The target is an antitoxin Xre-like helix-turn-helix domain-containing protein from Cellvibrio.

Target sequence: MSLLAATIKQQSSSAFTPEHARAALQWLHKMSGADYWNLAVEEQAELLGGIPKRTYHEWKRRALAGEAVELSRDTLERLSLLLGIAKALQIIAPAERAELAYRWFTTPNQNPVFQGLSPKDYAIARGSIEALYTVRRYYDAARG

Starting nanobody, numbered sequentially along the chain: EVQLVESGGGLVQAGGSLRLSCVASGITFKDNYFAWYRQPPGNERDWVATIGKRRTNYADSVKGRFTVSRDNAKNTLYLQMNSLEPEDTATYYCWDFRREIWGQGTLVTVSS

Co-folded model of the target and the binder:
Amino acid sequence: MSLLAATIKQQSSSAFTPEHARAALQWLHKMSGADYWNLAVEEQAELLGGIPKRTYHEWKRRALAGEAVELSRDTLERLSLLLGIAKALQIIAPAERAELAYRWFTTPNQNPVFQGLSPKDYAIARGSIEALYTVRRYYDAARG
Amino acid sequence: EVQLVESGGGLVQAGGSLRLSCVASGITFKDNYFAWYRQPPGNERDWVATIGKRRTNYADSVKGRFTVSRDNAKNTLYLQMNSLEPEDTATYYCWDFRREIWGQGTLVTVSS
Repeated sequence: MSLLAATIKQQSSSAFTPEHARAALQWLHKMSGADYWNLAVEEQAELLGGIPKRTYHEWKRRALAGEAVELSRDTLERLSLLLGIAKALQIIAPAERAELAYRWFTTPNQNPVFQGLSPKDYAIARGSIEALYTVRRYYDAARG
Repeated sequence: EVQLVESGGGLVQAGGSLRLSCVASGITFKDNYFAWYRQPPGNERDWVATIGKRRTNYADSVKGRFTVSRDNAKNTLYLQMNSLEPEDTATYYCWDFRREIWGQGTLVTVSS
């Protein structure tokens, strides 16, 4: 059972809906801008599971137009992980240095788990959802 | 099937140089991330270097002495090792991040 199949989780858990999927894609589009994570379209697609570029462009176009977008369970889980990573980073960054939250995701990290890569490049290099969980757990452990 | 094959290992004197190759078969090499690791006798595998599309990163212990490069047309990853020291003695492996596979390794022995 996945986080999203926990739609079974009912309304009380605010389970992911088509509206949440659309909003998450809009969020990723904004977060991919130069002032944030500065992600190329290819990098965005890779983080979402190696989605073919044409498919990803179509999803983004529909989401930005306010239309429903059907996403697989894996894609939705990846979006949820990216949102969680972003939130964890914002919690960790000093209030007067909010830009560090964006920089840390995309700058080479000295922790051996990342093998000389930034957390972003580590997730892209591995391609697996496990890599996103690794990044998420790393930042969750650093919170506090 | 996808395979990685390392070659170029051997015996070399301290201060010498050696170039290792890793040939990937069964995949498109372009845009993939690869790493070199080494396993000294009786020890765990240690990260040596990682090469992506745009950047290469090195462990502190080899920085300035080792250089990774790639030839996408030949599906080959290279590790140029200069100023070799006895501590560089190890079996060297290449690693494909995406498929999570290792090569079989090539032994490098650095004598004093």

All structures and effects on binding described here are computed predictions, not laboratory measurements.

## Tyr33Asp and Thr50His

The binder's Tyr33, in CDR1, lies against target Leu117, Asp121 and Ala125 and hydrogen-bonds to Asp121. Its Thr50, in CDR2, touches target Leu117 and bonds to the Gln115 backbone. What happens with Tyr33Asp and Thr50His together?

Predicted affinity is lower, and the mutant has no reliable pose, so the starting design remains the baseline. Aspartate may be repelled by target Asp121, and histidine may be too bulky, but the pair cannot tell us which matters.

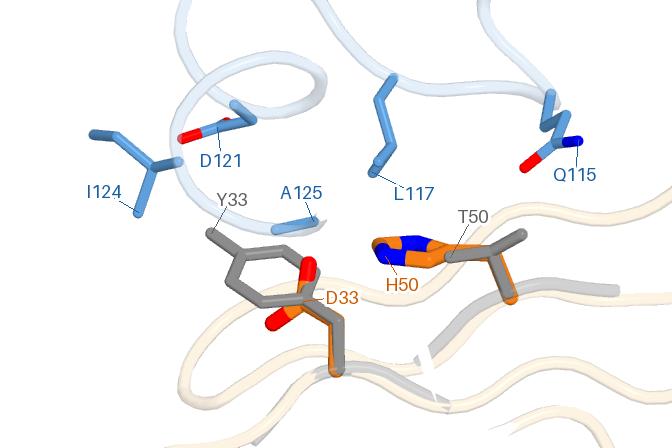
Tyr33Asp and Thr50His overlaid on the baseline pose, with old side chains gray, new ones orange, and target residues including Gln115, Leu117 and Asp121 blue. Only one of the repeated predictions is pictured each time, with dashes for its possible hydrogen bonds; the text goes by what most predictions agree on, which may be fewer bonds.

## Asn57Asp

In the binder's CDR2, Asn57 rests on Gly116 in a target loop and hydrogen-bonds to its backbone. How does Asn57Asp, of nearly identical shape, compare?

It has lower predicted affinity and cannot be placed with confidence. Aspartate adds a negative charge and lacks the amide's hydrogen-bond donor, which probably makes it a poor neighbour for a backbone carbonyl.

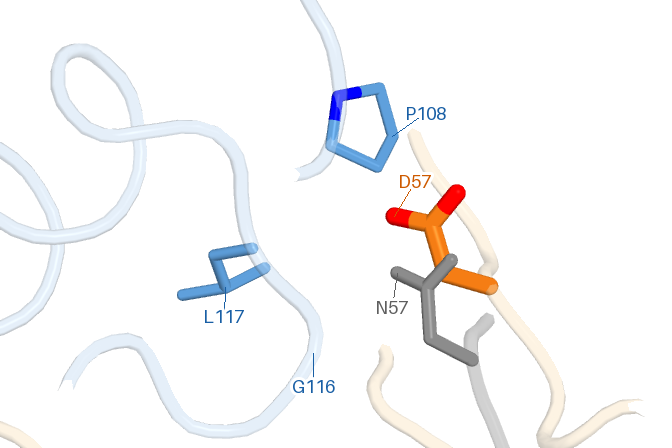
Asn57Asp beside target Pro108, Gly116 and Leu117.

## Phe97Arg

Phe97, in the binder's CDR3, sits against target Gln115, Leu117, Ala125 and Arg126. What should we expect from Phe97Arg?

Predicted affinity is much lower, with no dependable pose. The likely trouble is that a flexible, positive side chain replaces a ring covering nonpolar surface, right beside the target's own positive Arg126.

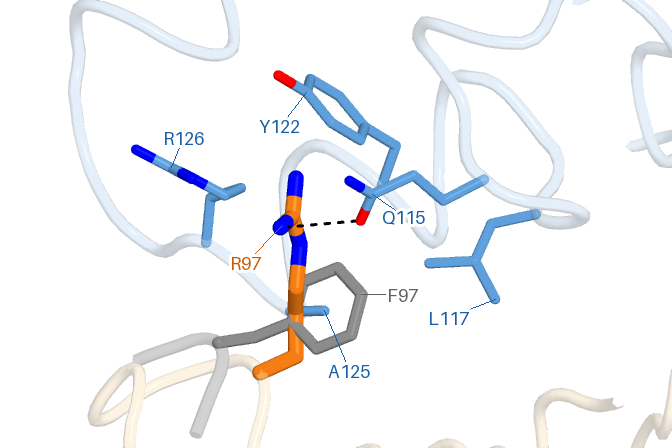
Phe97Arg among target Gln115, Leu117, Tyr122, Ala125 and Arg126.

## Thr50Ile

Recall that binder Thr50 both touches target Leu117 and bonds to the Gln115 backbone. What does the more hydrophobic Thr50Ile do?

The result is lower predicted affinity and an uncertain placement. Isoleucine keeps threonine's branching but is larger and has no hydroxyl, suggesting that this position needs the hydrogen bond, the small size, or both.

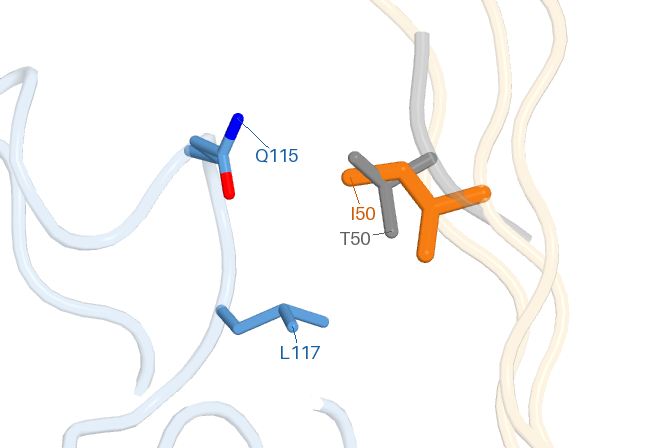
Thr50Ile next to target Gln115 and Leu117.

## Asn57Asp and Phe97Val

Binder Asn57 holds the backbone of target Gly116, while binder Phe97 spans the surface from target Leu117 to Ala125. Where does combining Asn57Asp with Phe97Val lead?

To lower predicted affinity, without a trustworthy pose. Valine may be too short to cover what the ring covers. However, Asn57Asp is unfavorable by itself, so we cannot assign valine a cost.

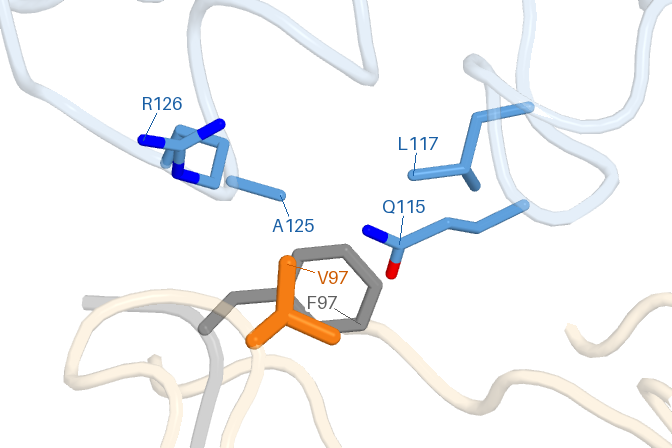
Phe97Val with target Gln115, Leu117, Ala125 and Arg126.

## Phe97Leu and Arg98Ile

Next to Phe97 and its nonpolar contacts, the binder's Arg98 forms a salt bridge with target Glu46 and hydrogen-bonds to the backbone at Ile124 and Ala125. How do Phe97Leu and Arg98Ile fare?

This mutant's predicted affinity is far lower, and its position on the target is unresolved. Isoleucine cannot form the salt bridge, and leucine lacks a flat aromatic face. Either loss could loosen CDR3.

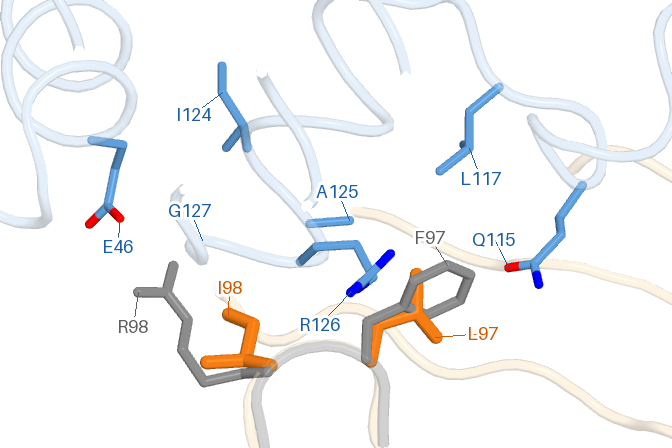
Phe97Leu and Arg98Ile overlaid on the baseline pose near target Glu46, Leu117, Ile124 and Ala125.

## Tyr33Lys and Asn57Ser

Binder Tyr33 bonds to the target's acidic Asp121, and binder Asn57 to the Gly116 backbone. What if Tyr33Lys supplies a positive charge while Asn57Ser shortens a polar side chain?

Predicted affinity comes out much lower, and no convincing pose emerges. Any attraction between lysine and the acid may fail to repay the lost ring packing, though serine could also contribute by falling short of the loop.

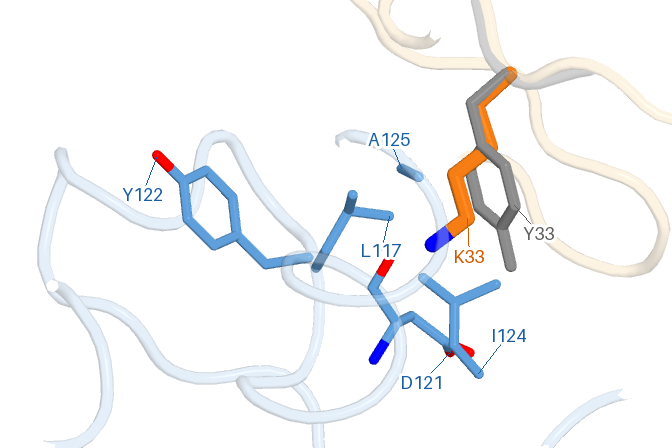
Tyr33Lys overlaid on the baseline pose by target Leu117, Asp121 and Ala125.

## Tyr33Asn and Phe97Ser

The binder's Tyr33 and Phe97 both lean on target Leu117 and Ala125. What follows when Tyr33Asn and Phe97Ser make both small and polar?

Far lower predicted affinity follows, again with no reliable placement. Removing both rings plausibly leaves this hydrophobic patch uncovered, although their separate shares are unknown.

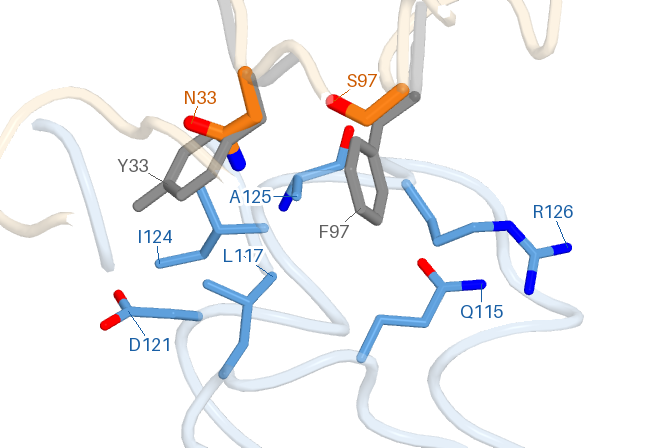
Tyr33Asn and Phe97Ser overlaid on the baseline pose with target Gln115, Leu117, Asp121 and Ala125.

## Tyr33Phe

Binder Tyr33 offers a ring to target Leu117, Asp121 and Ala125, and a hydroxyl to Asp121. What is the effect of Tyr33Phe, which removes only the hydroxyl?

Predicted affinity is about the same, and the baseline keeps tyrosine. Phenylalanine touches the same residues without the hydrogen bond, so the ring appears to do most of the work here.

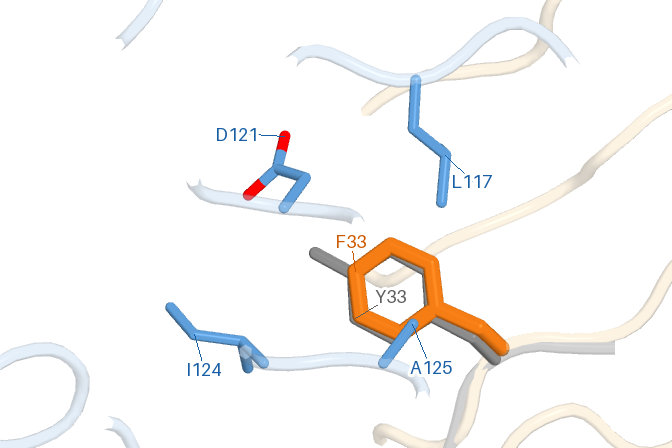
Tyr33Phe against target Leu117, Asp121, Ile124 and Ala125.

## Arg55Tyr

Arg55, in the binder's CDR2, makes a salt bridge with target Asp121. How does Arg55Tyr, exchanging charge for a ring, turn out?

Predicted affinity is higher, and this mutant becomes the baseline. Tyr55 lies against target Leu117 and Asp121 and hydrogen-bonds to the Gly116 backbone. Salt bridges compete with water and often yield little net energy, so the added packing may well be worth more.

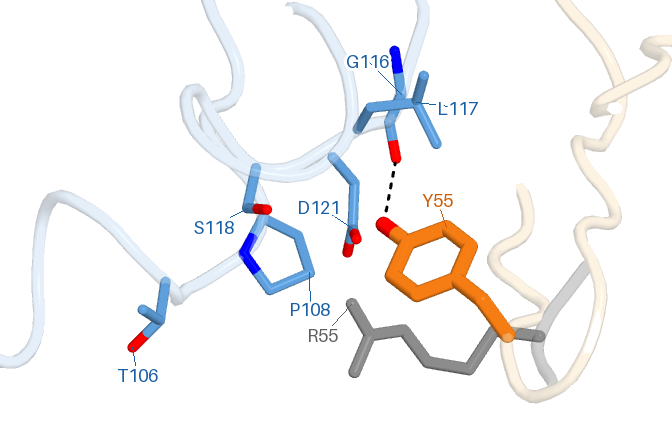
Arg55Tyr with target Pro108, Gly116, Leu117, Ser118 and Asp121.

## Arg54Trp and Asn57Thr

In this baseline, binder Arg54 has no persistent contact with the target, and binder Asn57 still bonds to the backbone of target Gly116. What do Arg54Trp and Asn57Thr bring?

They leave predicted affinity essentially unchanged, and neither is carried forward from this mutant. Trp54 finds no lasting partner, while Thr57 rests on Gly116 without the hydrogen bond. Both replacements may be neutral, or their effects may cancel.

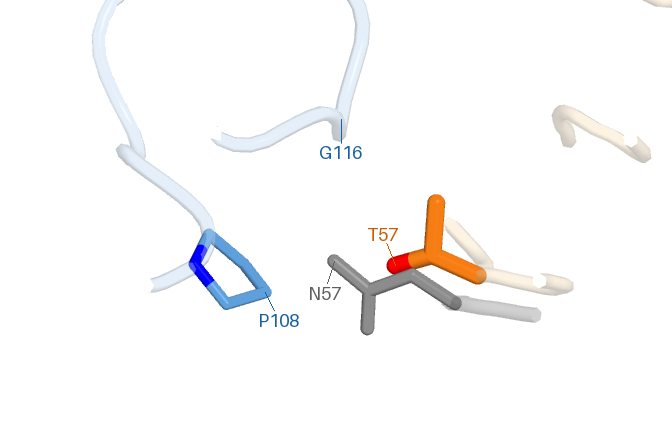
Asn57Thr beside target Pro108 and Gly116.

## Tyr55His and Asn57Asp

The binder's Tyr55 covers target Leu117 and Asp121, and both it and binder Asn57 bond to the Gly116 backbone. What comes of Tyr55His with Asn57Asp?

Predicted affinity is much lower, and the pose is too uncertain to interpret. Aspartate is already unfavorable alone in the starting design, and histidine's shorter reach may further weaken CDR2's hold on the same loop.

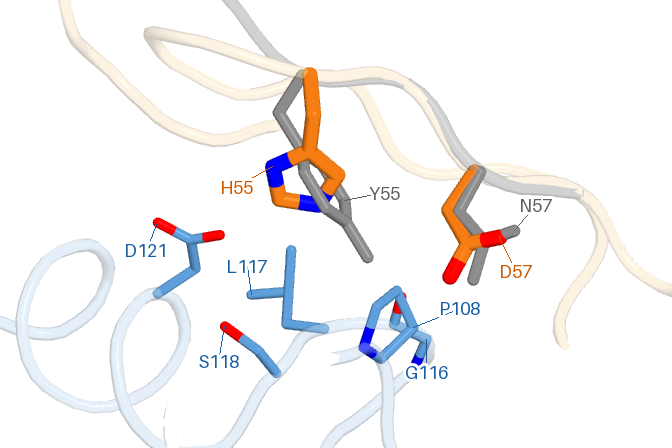
Tyr55His and Asn57Asp overlaid on the baseline pose near target Gly116, Leu117 and Asp121.

## Asp31Lys and Asn57Thr

Asp31, in the binder's CDR1, makes no consistent target contact, whereas binder Asn57 has its bond to target Gly116. What would you expect of Asp31Lys paired with Asn57Thr?

Predicted affinity is much higher, and both replacements enter the baseline. Thr57 now touches Gly116 and also bonds to its backbone. Binder Tyr55 trades its own Gly116 bond for bonds to target Asp121 and the Ser118 backbone, and binder Arg98 regains a backbone-to-backbone bond with target Ala125.

Lys31 has no steady partner, so direct contacts do not explain its role. Reversing the charge might act at a distance while threonine helps CDR2 settle. Since Asn57Thr brings no gain alongside Arg54Trp, and Asp31Lys is never tried alone, the credit belongs to the pair.

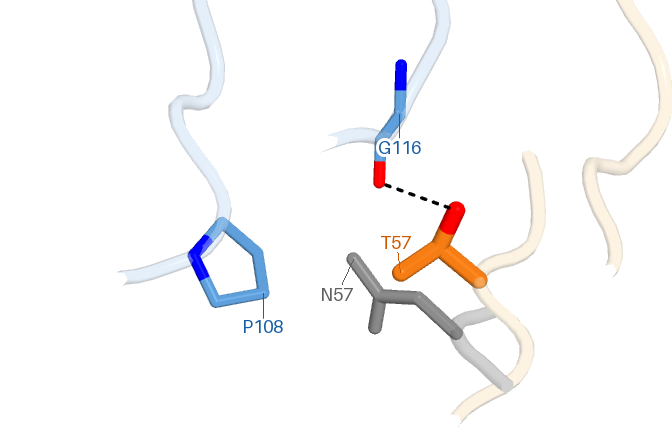
Asn57Thr with target Pro108 and Gly116.

## Tyr33Leu and Phe97Gly

Binder Tyr33 still meets target Leu117, Asp121 and Ala125, and binder Phe97 now touches Gln115, Leu117, Tyr122 and Ala125. How does the interface respond to Tyr33Leu and Phe97Gly?

With far lower predicted affinity, so the baseline stands. Leu33 reaches only target Ala125, and Gly97 makes just a backbone hydrogen bond to target Arg126. The binder's Trp47 and Thr50 lose their bonds to the Gln115 backbone, and Thr50 leaves Leu117, although Thr50 and Thr57 form new bonds with Gln115. The rings thus seem to help position the neighbouring contacts as well as making their own.

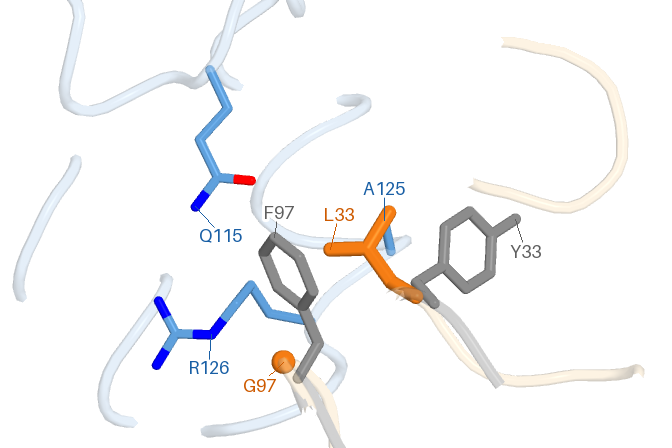
Tyr33Leu and Phe97Gly near target Gln115, Ala125 and Arg126, with the baseline binder overlaid on the mutant's pose.

## Gly52Ala

Gly52, in the binder's CDR2, has no stable contact with the target. What does adding a methyl group through Gly52Ala do?

It gives higher predicted affinity and is kept. Ala52 only grazes target Leu117, while binder Tyr33 gains contact with target Ile124. So light a touch may not be the whole explanation, and alanine could also steady the loop by restricting its backbone.

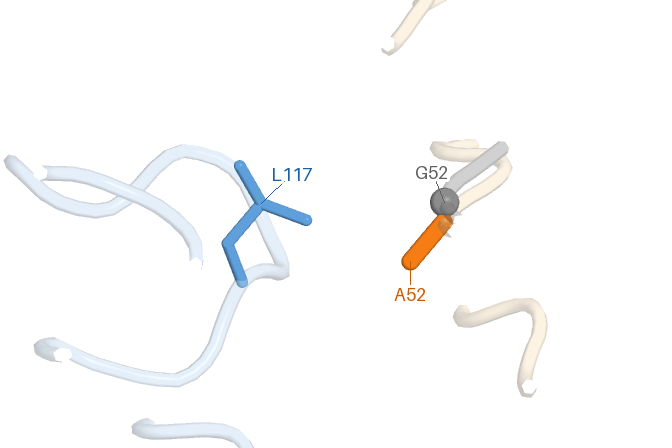
Gly52Ala beside target Leu117.

## What this target wants

The best design carries Asp31Lys, Gly52Ala, Arg55Tyr and Asn57Thr. Its interface is confidently modelled, and its predicted affinity is far higher than that of the start.

Final sequence: EVQLVESGGGLVQAGGSLRLSCVASGITFKKNYFAWYRQPPGNERDWVATIAKRYTTYADSVKGRFTVSRDNAKNTLYLQMNSLEPEDTATYYCWDFRREIWGQGTLVTVSS

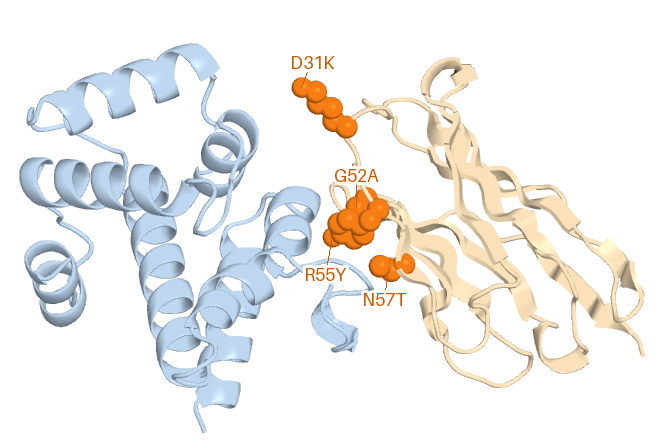
The final complex, with the target pale blue, the binder pale orange and side chains that differ from the start as orange spheres.

The predictions favor aromatic rings at binder positions 33, 55 and 97, gathered around target Leu117 and the nearby helix bearing Asp121 and Ala125. Tyrosine or phenylalanine serves at 33, tyrosine is preferred to arginine at 55, and no mutant lacking Phe97 matches its baseline.

Along the target's loop from Gln115 to Ser118, they favor compact, uncharged binder residues: threonine at 50, alanine at 52, and threonine at 57 when accompanied by Lys31. The binder's framework residues Tyr37 and Trp47 also bond to target Gln115, while its Arg98 and Glu100 pair with target Glu46 and Arg126, respectively, though none of these is varied alone.

The predictions argue against aspartate at binder position 57, isoleucine at 50 and arginine at 97, and against combinations that strip the aromatic rings from the patch around target Leu117.